# Fitting an antibody to a Campylobacter DUF4258 protein

This site on a DUF4258 domain-containing protein from Campylobacter posed a mixed chemical problem. Hydrophobic side chains on its helices lay beside strands and loops bearing lysines, so a binder had to cover greasy surface while accommodating charges and backbone groups that would otherwise face water.

Target sequence: MRGFKIIPSKHFAERLQERKIDLSLVALIHQEIAKNPFQKIYKLISNNSAIIFGVDRDKGIITIITGYPVK

Starting antibody Fv: VH: QVQLVQSGAEVKKPGASVKVSCKASGYTFLLYDINWVRQATGQGLEWMGWMFPLYGSTGYAQKFQGRVTMTRNTSISTAYMELSSLRSEDTAVYYCARESLQEDDDGTAYLDVWGQGTTVTVSS VL: QSVLTQPPSVSAAPGQKVTISCSGSSSNIGGNDVYWYQQLPGTAPKLLIYSNNKRPSGIPDRFSGSKSGTSATLGITGLQTGDEADYYCGTYEYSDVLTMVFGGGTKLTVL

Predicted starting complex, target first:
């Protein structure tokens, strides 16, 4: 996970323009992966925001797929 | 409109360092990787590394490992590339370029917007 | 030597057609999309083709791209003198870390 390249999707960027998403939760991606290190798709919730991200271990890429506020 | 504006030309002596800046505007700076690519006169493009502004994480080409540092100041939407221990073969135009977001139908990103380039001349 | 191999130069007359090849391996072109850049004299590179065969807005359809196996091809029809430039292919390369690699470039001359 160290050295993995984080690439936000076009869809995520559009959601950021429409929604208030706390980008600080992107810093928690590696901790979330460590909790369940064999998943390919993750949902991370923190600070009244959520993101969904994918991990491609063969290419070393983390893709931020979407995000939204949570209550 | 998306724009990358780089700092001006530099003349350096061998053994010195250079730090090139790249100010971004017209988009969400934190979300797009910034890559640095150089080109010596009459030569091809040489990739140096990427930096993800939100995280500050980097990946460097092995040729430059230990001599290059890529950083940013998120409050002014500016990326930096510093190259140390300069030698004459480091004379080149240095470009910053924004990496695209991932398209829905592929996982491969590309460099969609380029800065104007910064000429660095290393001469004794 | 560049990781991706391109012919150093190609030439053709105005109105004609050229192709520019880009040869790689399974760790680059074979597993990743290919993009092409045009660099007019004295300017920064400009994106010409992405995702193997897609054109950004403002690129005319006389520019085309394709990929097969570990090779990619840029096609240019209806050549104009304004097309004289260097053309670079590029893609991701993955090994220990994800990197970008470029071809050595192809100088197009329109005679």
């Amino acid at each position: 996970m160290r050295g993995f390249k984080i690439i936000p999707s076009k869809h995520f960027a559009e959601r950021l323009q429409e929604r208030k998403i706390d980008l600080s939760l992107v810093a928690l991606i590696h901790q979330e992966i460590a909790k369940n290190p064999f998943q390919k798709i993750y949902k991370l919730i923190s600070n009244n925001s959520a993101i969904i991200f994918g991990v491609d271990r063969d290419k070393g890429i983390i893709t931020i797929i979407t995000g939204y506020p949570v209550k | 409109q998306v724009q990358l504006v780089q700092s001006g030309a530099e003349v350096k002596k061998p053994g010195a360092s250079v730090k090139v800046s790249c100010k971004a505007s017209g988009y969400t700076f934190l979300l797009y990787d910034i890559n640095w690519v150089r080109q010596a006169t009459g030569q091809g493009l040489e990739w140096m590394g990427w930096m993800f502004p939100l995280y500050g994480s980097t990946g460097y080409a092995q040729k430059f490992q230990g001599r290059v540092t890529m950083t940013r100041n998120t409050s002014i939407s500016t990326a930096y590339m510093e190259l140390s221990s300069l030698r004459s073969e480091d004379t080149a135009v240095y470009y910053c370029a924004r990496e695209s977001l991932q398209e829905d139908d592929d996982g491969t990103a590309y460099l969609d917007v380029w800065g104007q380039g910064t000429t660095v001349t290393v001469s004794s | 030597q560049s990781v991706l191999t391109q012919p150093p130069s190609v030439s053709a007359a105005p109105g004609q057609k050229v192709t520019i090849s880009c040869s790689g391996s399974s760790s680059n072109i074979g597993g990743n999309d290919v993009y092409w850049y045009q660099q007019l004299p004295g300017t920064a590179p400009k994106l010409l083709i992405y995702s193997n065969n897609k054109r950004p807005s403002g690129i005319p359809d006389r520019f085309s791209g394709s990929k097969s196996g570990t090779s990619a091809t840029l096609g240019i029809t209806g050549l104009q003198t304004g097309d004289e430039a260097d053309y670079y292919c590029g893609t991701y390369e993955y090994s220990d870390v994800l990197t970008m690699v470029f071809g050595g470039g192809t100088k197009l001359t329109v005679l």

All structures and binding outcomes here were computed, and none was measured in an experiment. H: and L: mark the antibody's heavy and light chains, and target residues have no prefix. Numbering is sequential along each chain and follows no antibody scheme. Each design was made from the best one so far, called the baseline.

## 1. H:S57→D and H:D106→G

Neither H:S57 in CDR-H2 nor H:D106 in CDR-H3 had a stable contact with the target. Computed against the starting baseline, the pair was positive for binding, and both changes were kept.

The new residues made no stable contacts either. Elsewhere, H:E103 gained a salt bridge to K10, L:N32 hydrogen-bonded to K59, and H:Q102 traded its hydrogen bond to T63 for contact with S9. Glycine may have let CDR-H3 settle differently, but neither change was tested alone.

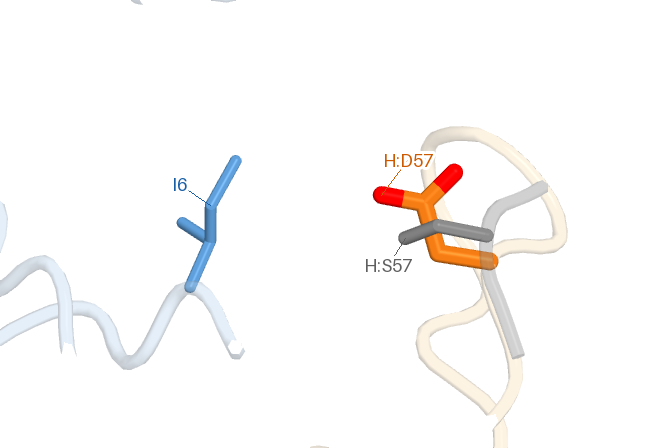
H:S57→D near I6, with the old side chain in gray, the new one in orange and target residues in blue. Here and below, any dashes link polar atoms that lie close in one sampled model; only those that persist from model to model count as bonds in the text.

## 2. H:Y55→L

H:Y55 in CDR-H2 rested on A27 and hydrogen-bonded to its backbone. Under this change, predicted affinity went up sharply, and leucine entered the baseline.

Leucine gave up the hydrogen bond but lay against both V26 and A27. This nonpolar stretch of helix probably suited a compact aliphatic group better than a long phenol.

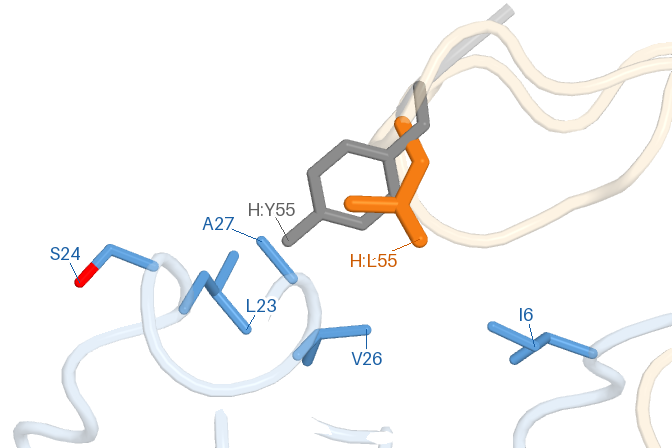
H:Y55→L with I6, L23, V26 and A27.

## 3. H:L55→G and L:Y92→F

H:L55 covered V26 and A27, while L:Y92 in CDR-L3 hydrogen-bonded to K5. Next to the baseline, this variant was predicted to bind far worse, and it was dropped.

Glycine lost the helix contacts, phenylalanine only grazed K5, and H:D33 stopped packing against that lysine. Uncovering the hydrophobic patch was the likelier cost, although the missing hydroxyl could have contributed.

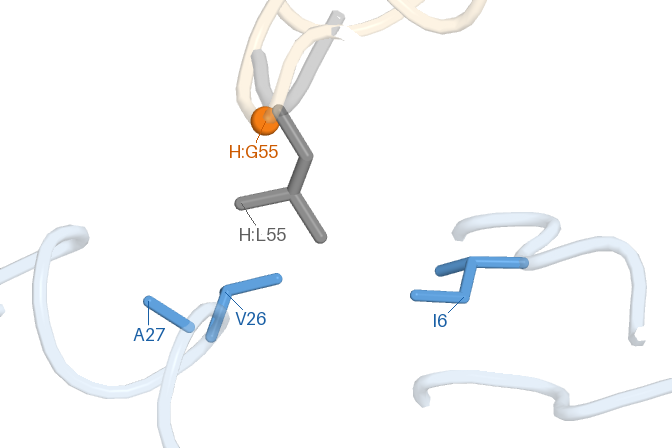
H:L55→G with I6, V26 and A27.

## 4. H:L30→G and H:L101→D

H:L30 in CDR-H1 just brushed L23, and H:L101 in CDR-H3 lay across P8, S9 and K10. The variant was expected to bind much less avidly than the baseline and was discarded.

Glycine made no lasting contact, and aspartate kept only P8 and K10. The antibody shifted, losing packing between H:L31 and A13, H:D33 and K5, and H:F52 and P8. A carboxylate may have been costly to bury against proline, and glycine may have loosened CDR-H1.

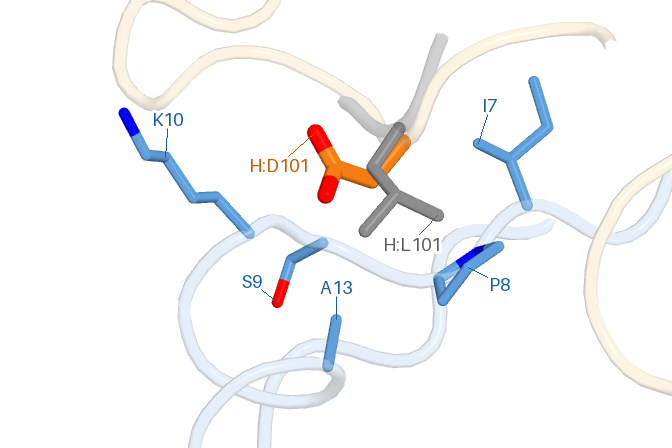
H:L101→D with P8, S9 and K10.

## 5. L:N32→S

L:N32 in CDR-L1 hydrogen-bonded to K59. Modeled binding strength for the variant seemed level with the baseline, so asparagine stayed.

The shorter serine no longer engaged the target. That bond was apparently worth little, perhaps because water could satisfy the lysine equally well.

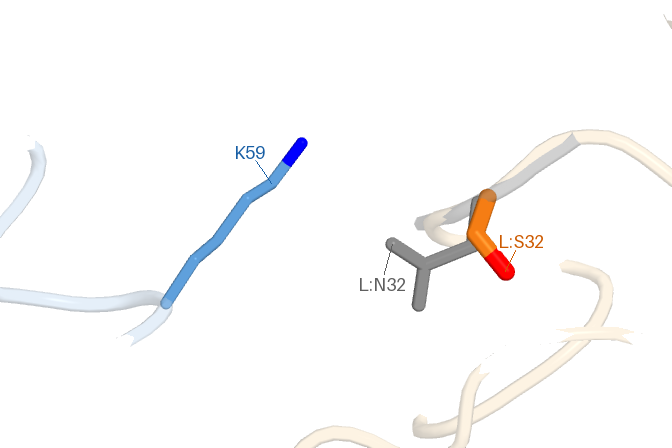
L:N32→S beside K59.

## 6. H:L31→I and H:E99→D

H:L31 in CDR-H1 touched A13 and L16, and H:E99 in CDR-H3 formed a salt bridge with K5. Under these changes, predicted binding was essentially unaffected, and neither was kept.

Both replacements preserved those contacts, and H:A109 picked up I7. The two positions seemed to tolerate a different shape with the same chemistry.

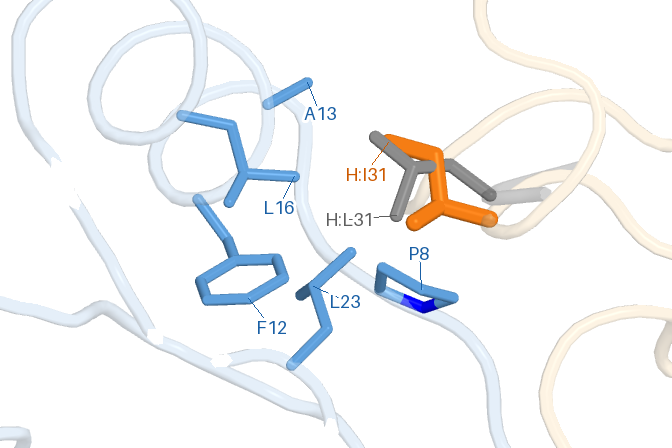
H:L31→I with P8, F12, A13 and L16.

## 7. H:L30→F and L:Y94→T

H:L30 scarcely reached L23, while L:Y94 in CDR-L3 leaned on K59. Computed against the baseline, the pair came out positive for binding and was carried forward.

Phenylalanine packed against L23, and threonine retained K59. H:L31 added P8 and F12 and H:A109 reached I7, while H:L54 left L23 and L:Y92 lost its hydrogen bond to K5. Redistributing bulk may have seated the antibody better, though the credit could not be assigned to either change.

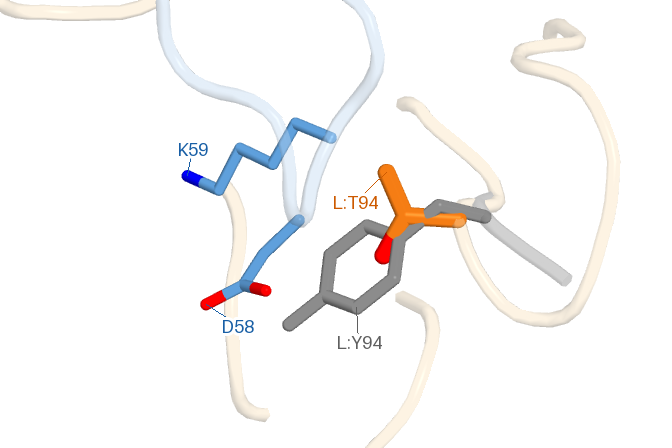
L:Y94→T with D58 and K59.

## 8. H:F30→L and L:L98→R

H:F30 contacted L23, and L:L98 in CDR-L3 sat against K5 and I61. With these changes, predicted affinity went down, and the baseline stood.

Leucine hardly touched L23, which H:L54 regained, and the recently added contacts of H:L31 and H:A109 disappeared. Arginine still reached K5 and I61, but a positive charge beside a lysine and an isoleucine was plausibly unfavorable.

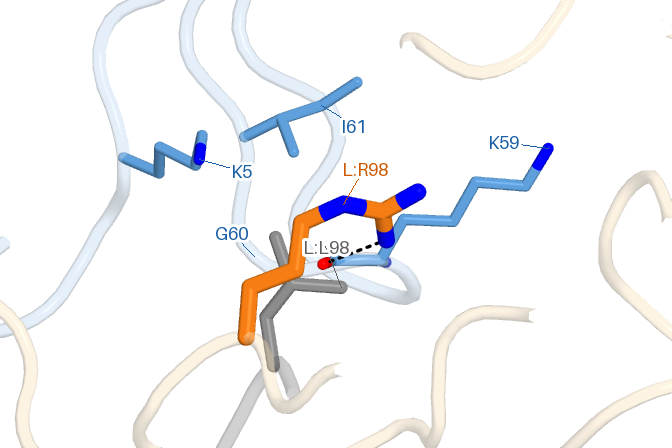
L:L98→R with K5, K59, G60 and I61.

## 9. H:Y32→F and H:L101→P

H:Y32 in CDR-H1 had no persistent target contact, whereas H:L101 spanned P8, S9 and K10. Compared with the baseline, the variant bound far worse in the model and was set aside.

Phenylalanine reached P8, and proline kept P8 and K10 but lost S9. H:F52 exchanged P8 for V26, and H:Q102 exchanged S9 for a hydrogen bond to T63. Proline may have constrained the backbone just where neighboring H:Q102 paired with the target, although its effect was not isolated.

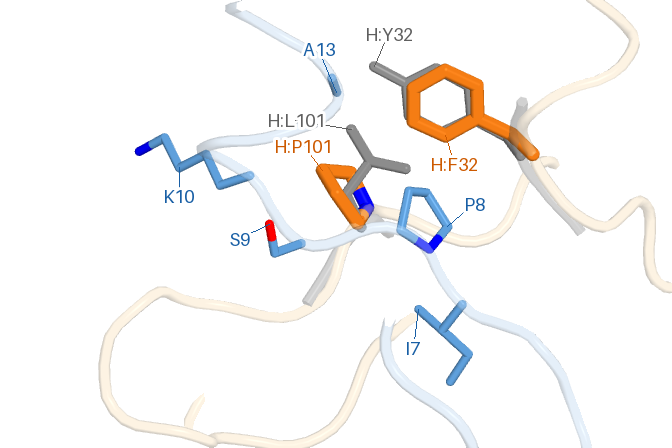
H:L101→P and H:Y32→F with P8, S9, K10 and A13.

## 10. H:D33→N and H:D105→P

H:D33 in CDR-H1 packed against K5 and formed a salt bridge with it, while H:D105 in CDR-H3 had no regular partner on the target. The variant was predicted to bind more avidly than the baseline and replaced it.

Asparagine stayed against K5 and swapped the salt bridge for a hydrogen bond to the I6 backbone. Proline made no stable contact. H:Q102 left S9 and regained its bond to T63, and H:E103 lost its bridge to K10. With H:E99 already pairing with K5, a second acid may not have repaid the cost of shedding water. Proline could also have stiffened the loop usefully.

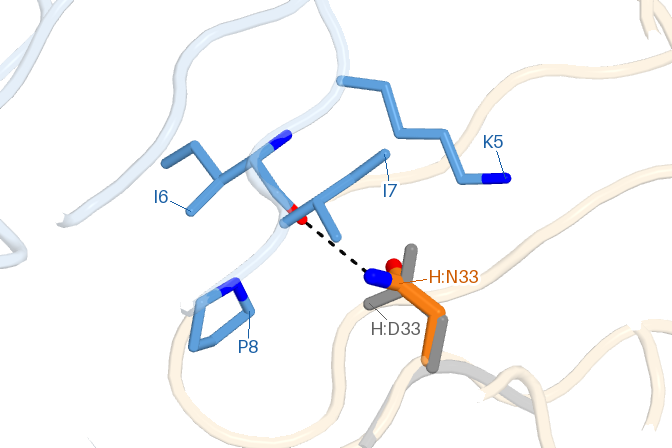
H:D33→N with K5, I6, I7 and P8.

## 11. H:E99→R and H:E103→H

In CDR-H3, H:E99 held its salt bridge to K5, and H:E103 only skimmed K10. Computed binding strength seemed far lower than for the baseline, and both changes were rejected.

The model found no reliable placement for this variant, so its contacts could not be read. Repulsion between arginine and K5 was a reasonable guess at the cause.

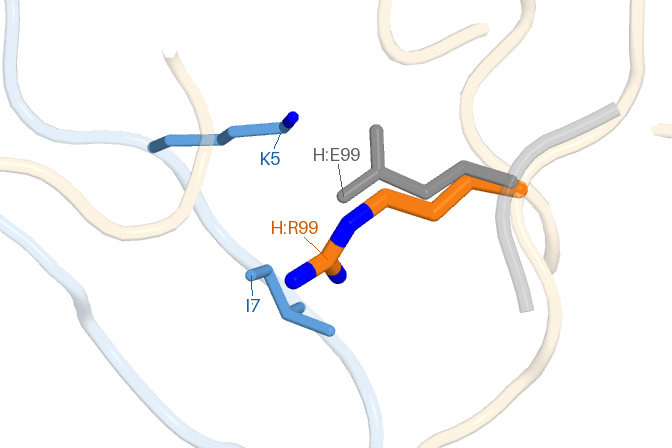
H:E99→R with K5 and I7, the variant overlaid on the earlier design's pose.

## 12. L:Y92→E and L:L98→F

L:Y92 now lay against I7 and I61, and L:L98 against K5 and I61. Under this pair, modeled binding was about the same, so the baseline remained.

Phenylalanine kept leucine's partners, while glutamate merely brushed K59. L:T94 and L:S95 engaged D58, and H:E99 added packing against K5, but L:T94 and L:G31 lost contacts with K59. These gains and losses may have canceled.

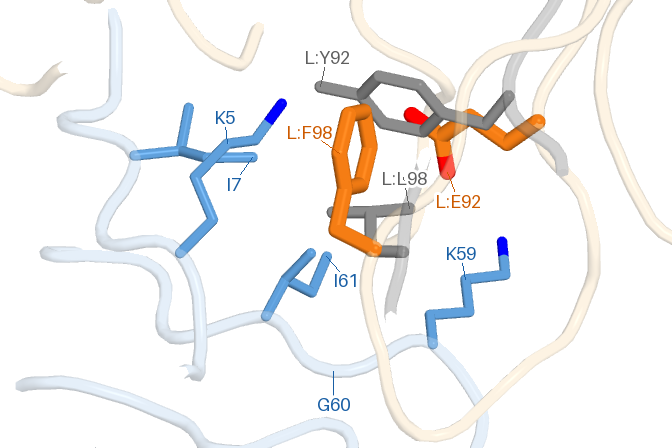
L:L98→F and L:Y92→E with K5, I7, K59 and I61.

## 13. H:F30→L

The ring of H:F30 rested on L23. Computed against the baseline, this change was flat for binding, and phenylalanine stayed.

Leucine lost L23, and H:L31 lost F12, so those contacts appeared dispensable. This pointed toward the light-chain changes as the drivers in designs 7 and 8, with the caveat that the baseline had since changed.

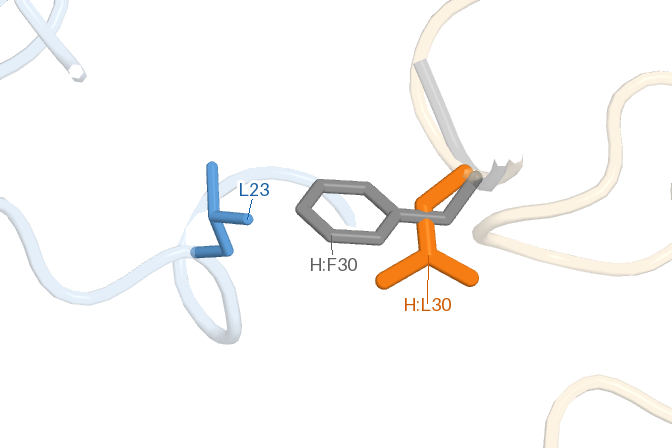
H:F30→L beside L23.

## 14. H:E99→Q and L:L98→Q

H:E99 paired with the charge of K5, while L:L98 touched K5 and I61. Under the two glutamines, predicted affinity fell, and neither was adopted.

H:Q99 packed against K5 and hydrogen-bonded to it. L:Q98 abandoned its packing for a hydrogen bond to the G3 backbone, and L:N32 lost its bond to K59. Neutral hydrogen bonds probably could not make up for the combined loss of an ion pair and nonpolar contact.

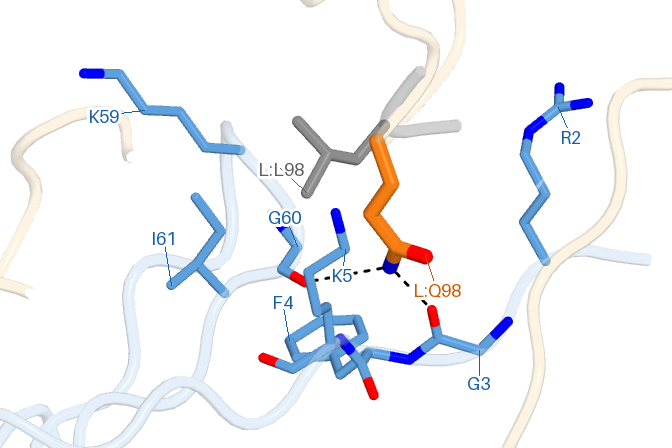
L:L98→Q with G3, K5 and I61.

## 15. H:W50→D and H:Q102→L

H:W50 in CDR-H2 covered F4 and K5. H:Q102 in CDR-H3 touched and hydrogen-bonded to T63, and its backbone paired with those of P8 and K10. Next to the baseline, the variant was predicted to bind about equally well and was not retained.

Aspartate lost F4 but stayed against K5, forming salt bridges with it and R2. Leucine contacted I7 and T63 and preserved the backbone pairing, which likely explained the tolerance there.

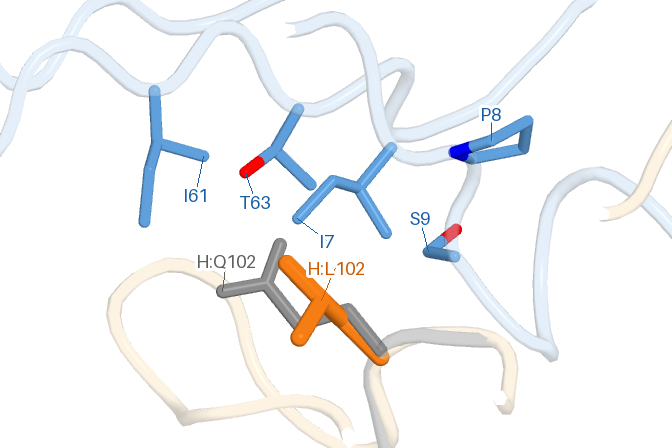
H:Q102→L with I7, P8, S9 and T63.

## 16. H:D57→K and L:T94→A

By now H:D57 hydrogen-bonded to target residue H30, and L:T94 rested on K59. The variant was expected to bind about as well as the baseline, which stayed in place.

Lysine kept that hydrogen bond and added others to the backbone of M1, R2 and F4. Alanine lost K59, and L:Y92 traded I61 for a hydrogen bond to K5. Bonds to a potentially mobile chain end may have brought little net benefit.

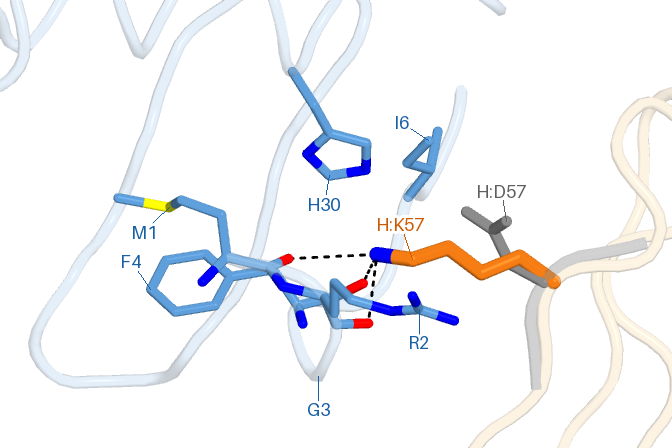
H:D57→K with target residues M1, R2, F4 and H30.

## 17. H:N33→S and L:Y92→D

H:N33 touched K5 and bonded to the I6 backbone, while L:Y92 covered I7 and I61. Predicted binding strength seemed level with the baseline, and neither change was taken forward.

Neither replacement held a stable contact, so the contacts did not explain the result. It did suggest that the gain in design 10 had not depended on the I6 hydrogen bond.

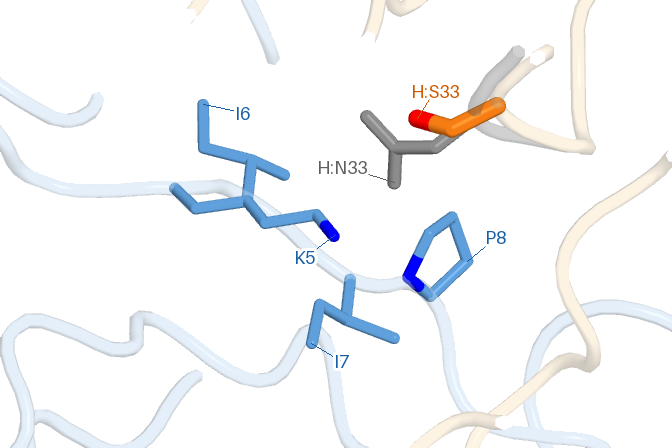
H:N33→S with K5, I6, I7 and P8.

## The best design and what the target favored

Design 10 was the best overall and was predicted to bind far better than the start, with a confidently modeled interface. It carried H:L30→F, H:D33→N, H:Y55→L, H:S57→D, H:D105→P, H:D106→G and L:Y94→T.

Final sequence: VH: QVQLVQSGAEVKKPGASVKVSCKASGYTFFLYNINWVRQATGQGLEWMGWMFPLLGDTGYAQKFQGRVTMTRNTSISTAYMELSSLRSEDTAVYYCARESLQEDPGGTAYLDVWGQGTTVTVSS VL: QSVLTQPPSVSAAPGQKVTISCSGSSSNIGGNDVYWYQQLPGTAPKLLIYSNNKRPSGIPDRFSGSKSGTSATLGITGLQTGDEADYYCGTYETSDVLTMVFGGGTKLTVL

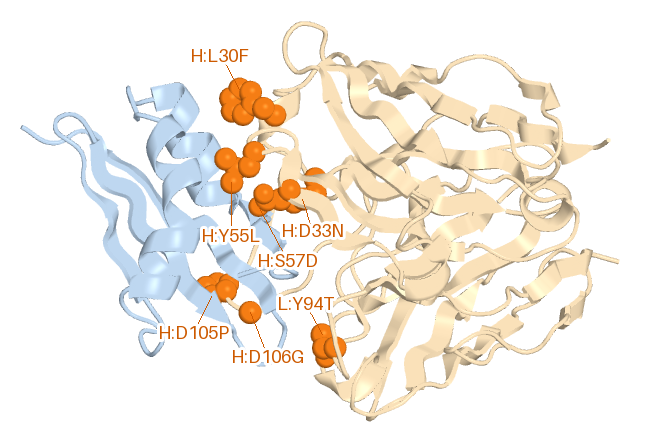
The whole final complex, with the target in pale blue, the binder in pale orange and side chains that differ from the start as orange spheres.

The predictions favored aliphatic side chains against the helices. The clearest case was H:L55 on V26 and A27, the only gain traced to a single change. Leucine or isoleucine served at H:31 against A13 and L16.

Along the strands, paired changes pointed to an acid at H:99 for K5, leucine at H:101 across P8 to K10, and leucine or phenylalanine at L:98 against K5 and I61. H:102 paired through its backbone with either glutamine or leucine in place. Small neutral residues suited H:33 and L:94, while H:30, H:50, H:57, L:32 and L:92 allowed some variety.

The predictions argued against glycine at H:55, aspartate or proline at H:101, and arginine or glutamine at H:99 or L:98, although each was tested alongside another change. Overall, they favored preserving the central hydrophobic packing and the ion pair with K5 over collecting extra hydrogen bonds.